Side-chain replacements in a minibinder against a bacterial DUF523 domain-containing protein

Target sequence: MEKVLISSCLLGNKVRYNASGLSISEQELVWLKLNVELIVMCPEVSAGLPTPRPPAEIILGQGADVIDRKASVVGDDGHEVTAEFLHGAELALKKCREQGIRYAILAEGSPSCGSVQIYDGTFTGVKIPGQGVTAAMLIREGIKVYSQHTLANLKHELETLELHERMEVHG

Starting binder, 67 residues: MTPEEKAERVRIIMFRLLLKGFKDFAKAKGLEPTPESRELFLRTWLDHPDYLALKAEYMKEVEAVLQ

Structure prediction before any mutation:
């Protein structure tokens, strides 16, 4: 059974910066529980950031630029939280390496976990294409990252992998 | 620290100053933080005494990086 990392807020846990949660559909959750082993974490909370916390955005770049020390993560109170976000990403990567995780389901829209969109760093509600710090770090290490919006793509990927492995064993 | 690393740190400090200045501006004017209100801030607030006082505080961080 494949092990898959999942953001805890996607299971309804209230760990986002505003103490809210996100939920995937019950049908999607049942499918995941039957077909994969879910490894649950929140990179920001794991790094010691409080819940609730000031909303944060990446400034002067995106997640890969933060990893490369060319950009920073800043709360709307003006405090830099770059080290905490990097630490959370490193903990997520370490978990993936220790557990043999090749797939992650991360919450879209955060400066840590956004996989296709992030806020633009102006704190004006504008989203741009880009990846958060954790998403970028996992992708750089060859881990395939999905969100609550792309679970069908993950399902297809895992079904394709299972078919291929079955053909190798029986062929 | 290399000159390039110092320049990067200074850019980050100046962006944090602009963020705090914008948040103070929006609160003082009763405006929501939007692209439009940010443009108004940039066009009209950078000479305001409150912003200049805030800038003076952040310039202490800049001086520390440049030492």

The site on the DUF523 protein combines strand residues, including Ile59, Ser72 and Val74, with loop residues, including Leu60, Lys70, Asp76 to Glu80 and Gly121 to Thr124. The binder faces it mainly with helix 1, assisted by helix 2. Nothing here is measured: structures and effects on binding alike are computed. Each round makes one replacement in the parent, the best design so far.

Round 1. Binder leucine 19, which rests against target Phe123 from helix 1, goes to aspartate. The variant shows far poorer predicted binding. It cannot be placed reliably on the target, probably because a charge is costly beside an aromatic ring.

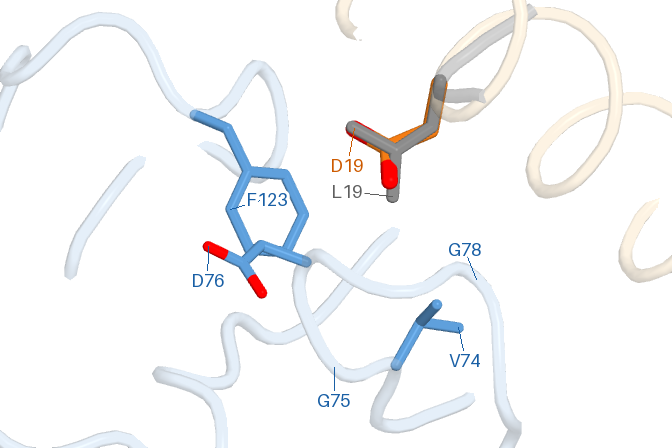
Leucine 19 (gray) to aspartate (orange), overlaid on the parent's pose, with target Val74, Asp76 and Phe123 in blue. Each close-up shows one of several predicted models, with close polar atoms joined by dashes; the discussion ignores those that don't recur across predictions.

Round 2. Phenylalanine 15 in helix 1, which contacts target Ile59, Leu60 and Gly121, goes to asparagine. Should this replacement be made, recognition is expected to deteriorate sharply. No dependable arrangement emerges; a short polar side chain seems a poor partner for this aliphatic patch.

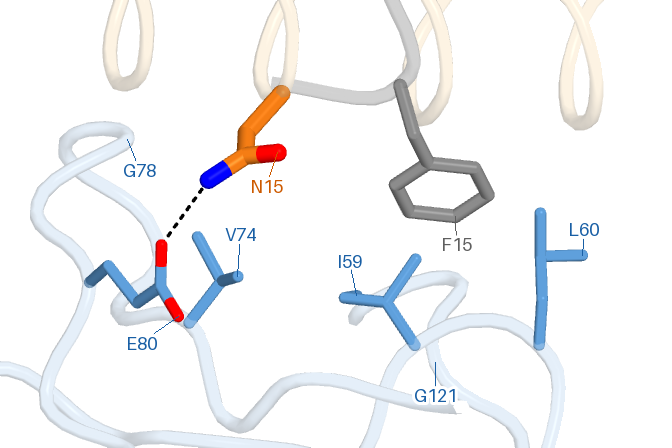
Phenylalanine 15 to asparagine, with target Ile59, Leu60 and Gly121.

Round 3. Isoleucine 12, lying against target Ser72 from helix 1, goes to asparagine. Predicted binding worsens. The new contacts are uncertain, but the loss of nonpolar surface against the strand may be responsible.

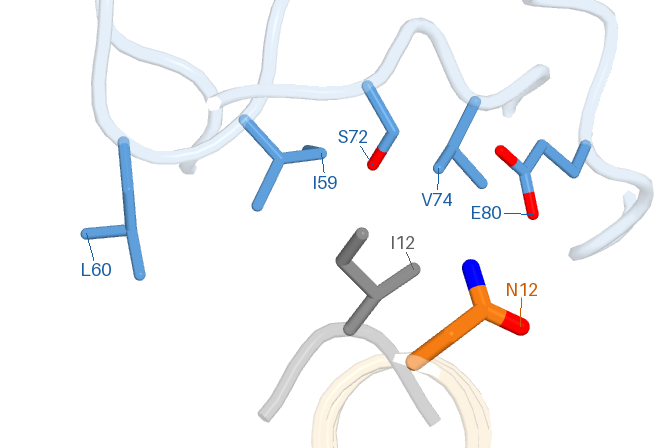
Isoleucine 12 to asparagine, near target Ile59, Ser72 and Val74.

Round 4. In helix 2, proline 35 to alanine alters a residue touching target Thr124 and Val126. The variant shows poorer computed binding. Its position is unresolved; the proline ring may supply both contact and local rigidity.

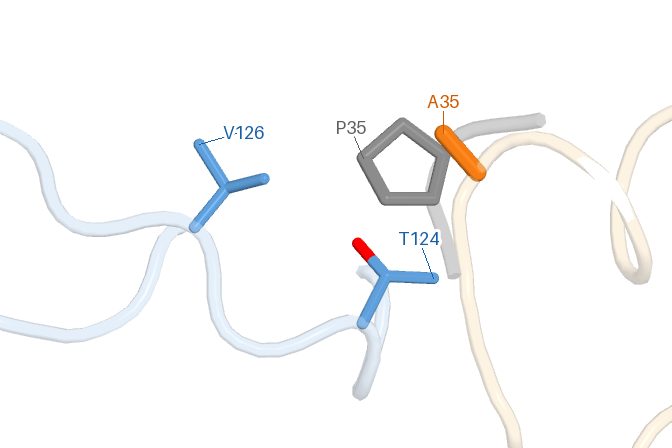
Proline 35 to alanine, beside target Thr124 and Val126.

Round 5. Phenylalanine 15 to serine removes the ring that meets target Ile59, Leu60 and Gly121. With this replacement, recognition is predicted to deteriorate. Serine only grazes Ile59 and Leu60, and is presumably too short and polar to cover them.

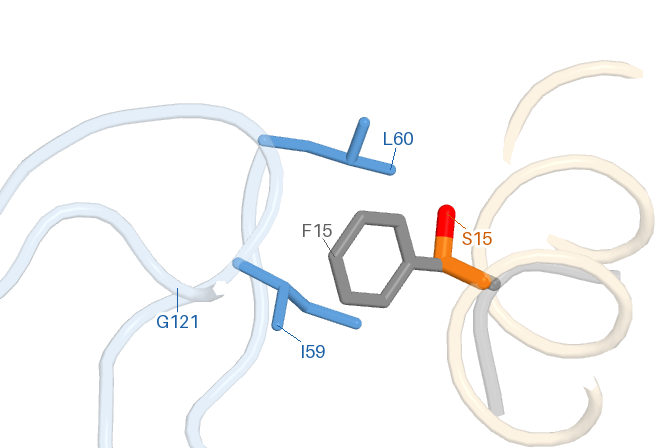
Phenylalanine 15 to serine, with target Ile59, Leu60 and Gly121.

Round 6. Lysine 23 in helix 1, which lies against target Asp76 and forms a salt bridge with it, goes to tyrosine. Modelled binding worsens. The complex is uncertain, though a neutral ring cannot preserve the charge pair, which may contribute.

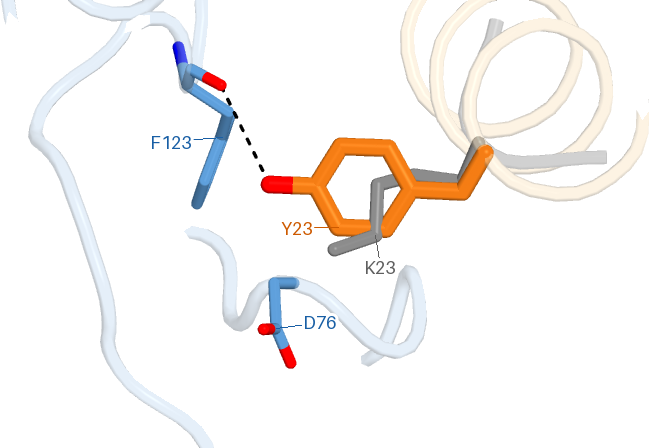
Lysine 23 to tyrosine, near target Asp76 and Phe123.

Round 7. Leucine 19 to glutamine changes the binder's contact with target Phe123. The variant shows much poorer predicted binding. It finds no reliable placement, and since glutamine is neutral, polarity even without charge appears unwelcome here.

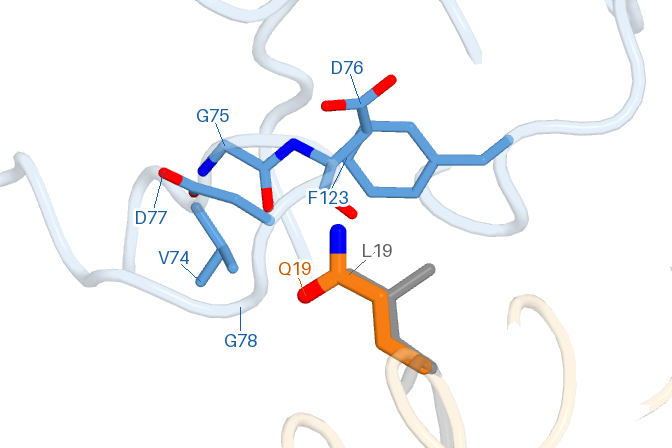
Leucine 19 to glutamine, overlaid on the parent's pose, with target Val74, Asp76 and Phe123.

Round 8. Phenylalanine 15, the partner of target Ile59, Leu60 and Gly121, goes to glutamine. Should this be done, recognition is expected to continue about unaltered, and the parent stays. Glutamine keeps contact with Leu60, perhaps because it reaches farther than asparagine or serine and offers more nonpolar surface.

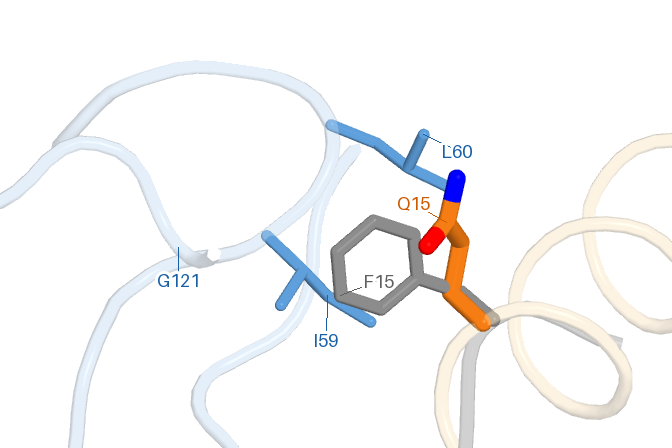
Phenylalanine 15 to glutamine, with target Ile59, Leu60 and Gly121.

Round 9. Arginine 38 in helix 2, which lies along target Thr122 and Thr124, goes to valine. Computed binding worsens greatly. No trustworthy complex results; valine probably lacks the reach to meet this loop, and it also suits a helix less well.

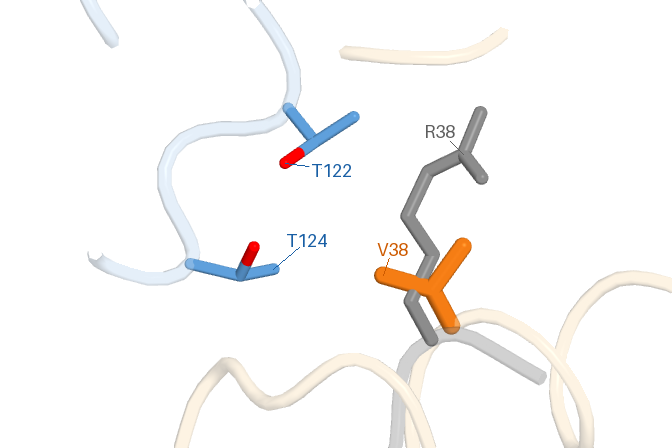
Arginine 38 to valine, beside target Thr122 and Thr124.

Round 10. Phenylalanine 15 to isoleucine exchanges the ring facing target Ile59, Leu60 and Gly121 for a branched chain. The variant shows better predicted binding and becomes the parent. Ile15 retains Ile59 and Leu60, while binder Arg16 gains packing against target Gly78. A compact hydrophobic group may let the helix settle more snugly.

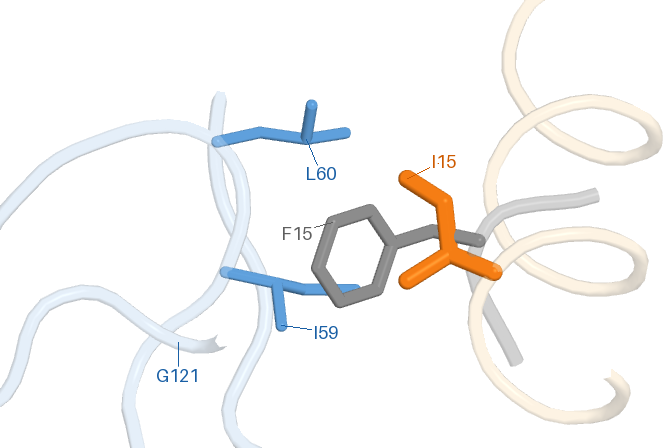
Phenylalanine 15 to isoleucine, with target Ile59, Leu60 and Gly121.

Round 11. Tyrosine 58 in helix 3, which only brushes target Asp77 and Gly78, goes to asparagine. Should it be replaced this way, recognition is predicted to deteriorate severely. The variant's placement is uncertain, and the original light contacts do not explain so large an effect.

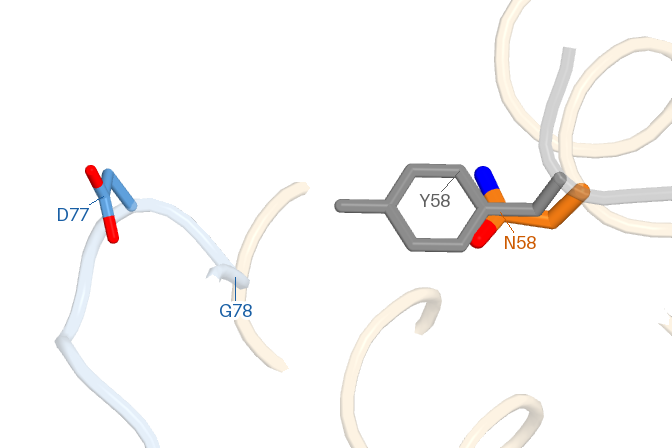
Tyrosine 58 to asparagine, near target Asp77 and Gly78.

Round 12. Lysine 23 to arginine keeps the positive charge paired with target Asp76. Predicted binding worsens. The contact and salt bridge survive, but binder Arg16 loses its packing against target Gly78. Side-chain shape therefore seems to matter as well as charge.

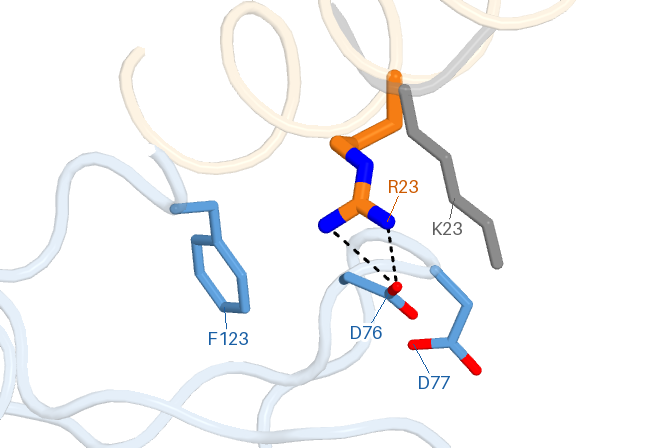
Lysine 23 to arginine, with target Asp76, Asp77 and Phe123.

Round 13. Phenylalanine 22 in helix 1, which leans on target Thr124, goes to methionine. The variant shows poorer modelled binding. Met22 makes no lasting contact, and binder residues Leu19, Pro35 and Arg38 lose target Val74, Thr124 and Thr122, respectively. In exchange, binder Ile12 meets target Leu60, Lys23 meets Asp77, and Arg38 hydrogen-bonds to the Phe123 backbone. The ring may help set how both helices sit.

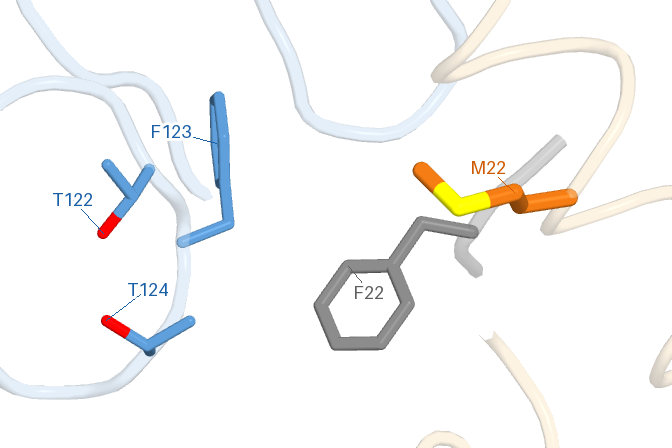
Phenylalanine 22 to methionine, with target Thr122, Phe123 and Thr124.

Round 14. Proline 33, a binder loop residue that skims target Phe123, Thr124 and Gly125, goes to tyrosine. With this replacement, recognition is expected to deteriorate greatly. No reliable contacts can be read; proline may shape the turn into helix 2, or tyrosine may be too bulky.

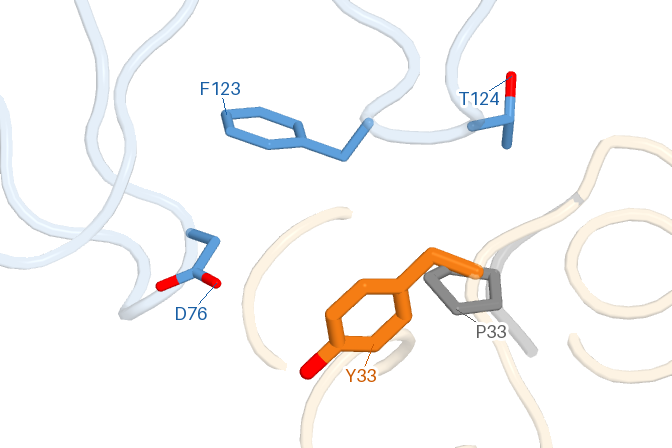
Proline 33 to tyrosine, near target Asp76, Phe123 and Thr124.

Round 15. Leucine 19, which in this parent nestles among target Val74, Thr122 and Phe123, goes to phenylalanine. Computed binding worsens sharply. The docking is uncertain, but hydrophobicity alone seems insufficient, as the ring may not fit the space.

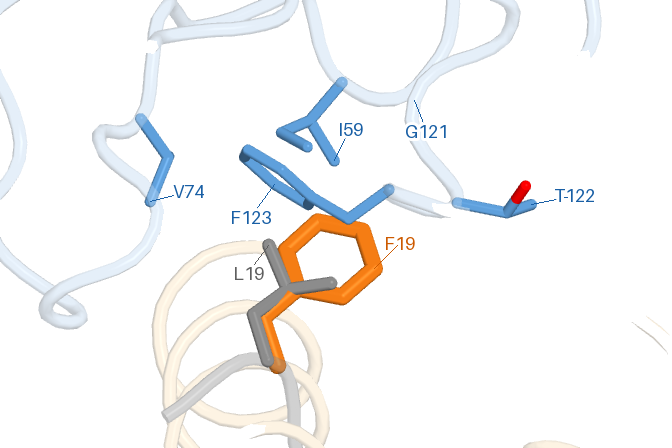
Leucine 19 to phenylalanine, with target Val74, Thr122 and Phe123.

Round 16. Phenylalanine 22 to arginine replaces the ring on target Thr124. The variant shows poorer predicted binding. Arg22 merely grazes target Thr122 and Phe123, and although binder Lys23 gains target Asp77, Leu19, Pro35 and Arg38 lose the same contacts as in round 13. A flexible chain apparently substitutes poorly for this ring.

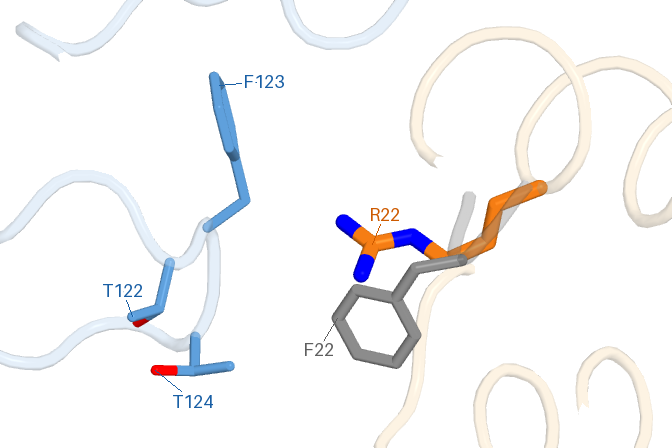
Phenylalanine 22 to arginine, with target Thr122, Phe123 and Thr124.

Round 17. Tyrosine 58, in light contact with target Asp77 and Gly78, goes to alanine. Should this replacement be made, recognition is predicted to deteriorate steeply. As with asparagine, no dependable complex appears, suggesting that the ring may support the binder's own fold.

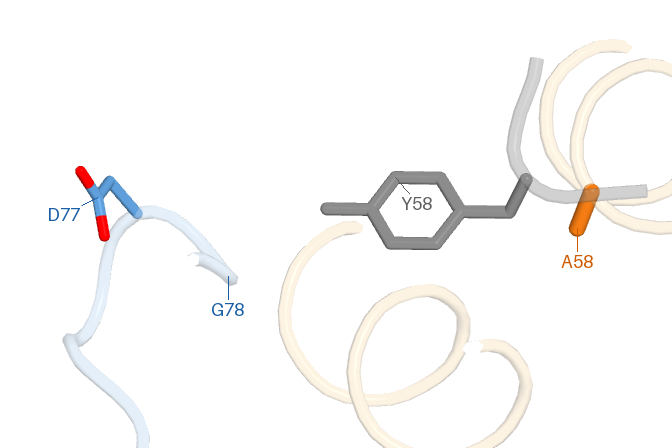
Tyrosine 58 to alanine, near target Asp77 and Gly78.

Round 18. Glutamate 8 in helix 1, which makes only glancing contact with target Leu60 and Lys70, goes to leucine. Predicted binding improves greatly, and this variant, which also carries Ile15, becomes the parent. Leu8 sits against Lys70, probably using the hydrocarbon stem of that lysine as a nonpolar surface.

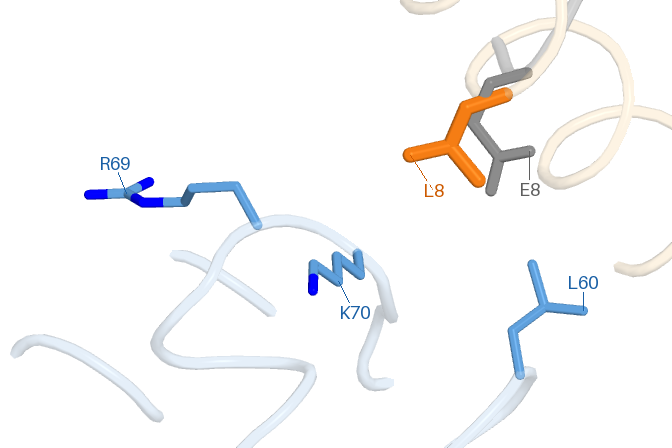
Glutamate 8 to leucine, with target Leu60, Arg69 and Lys70.

Round 19. Leucine 19 to isoleucine moves the branch point of the side chain touching target Val74, Thr122 and Phe123. The variant shows better computed binding and is kept. Ile19 retains Val74 and Phe123 and trades Thr122 for Asp76, while binder Arg9 gains a salt bridge to target Glu80. The same nonpolar volume seems to fit better in this shape.

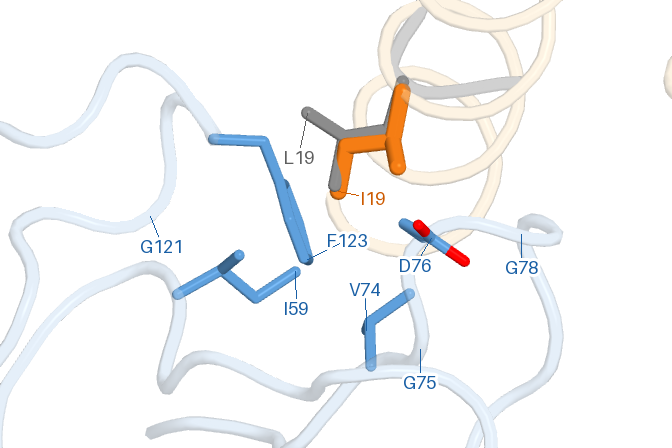
Leucine 19 to isoleucine, with target Val74, Asp76 and Phe123.

The best design of the series combines glutamate 8 to leucine, phenylalanine 15 to isoleucine and leucine 19 to isoleucine. It is predicted to bind far better than the start, and its interface is modelled with confidence.

Final sequence: MTPEEKALRVRIIMIRLLIKGFKDFAKAKGLEPTPESRELFLRTWLDHPDYLALKAEYMKEVEAVLQ

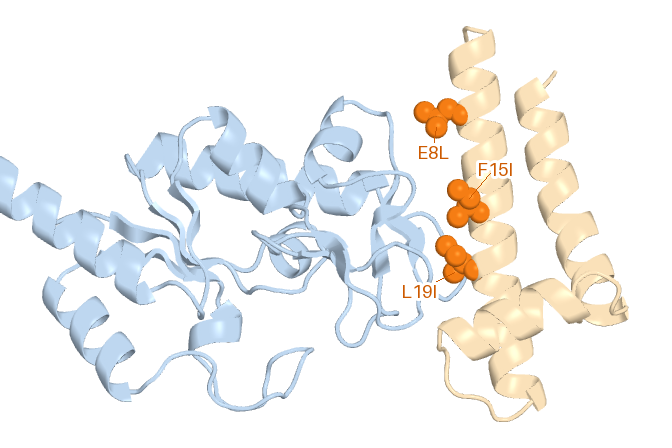
The final complex, with the target pale blue, the binder pale orange and the side chains that differ from the start as orange spheres.

Against this target, the predictions favor an aliphatic stripe along binder helix 1: Leu8 on target Lys70, Ile12 on Ile59 and Ser72, Ile15 on Ile59 and Leu60, and Ile19 among Val74, Asp76 and Phe123. They also favor keeping Lys23 paired with target Asp76, and Phe22, Pro35 and Arg38 against the target loop around Thr124. Binder Arg9 pairs with target Glu80 and Arg16 hydrogen-bonds to the Gly78 backbone, though neither is varied here.

The predictions disfavor short polar residues at binder positions 12 and 15, charged, polar or aromatic ones at 19, flexible chains at 22, bulkier substitutes at 23 and a short branched chain at 38. They also favor leaving binder Pro33 and Tyr58 in place, however little these touch the target.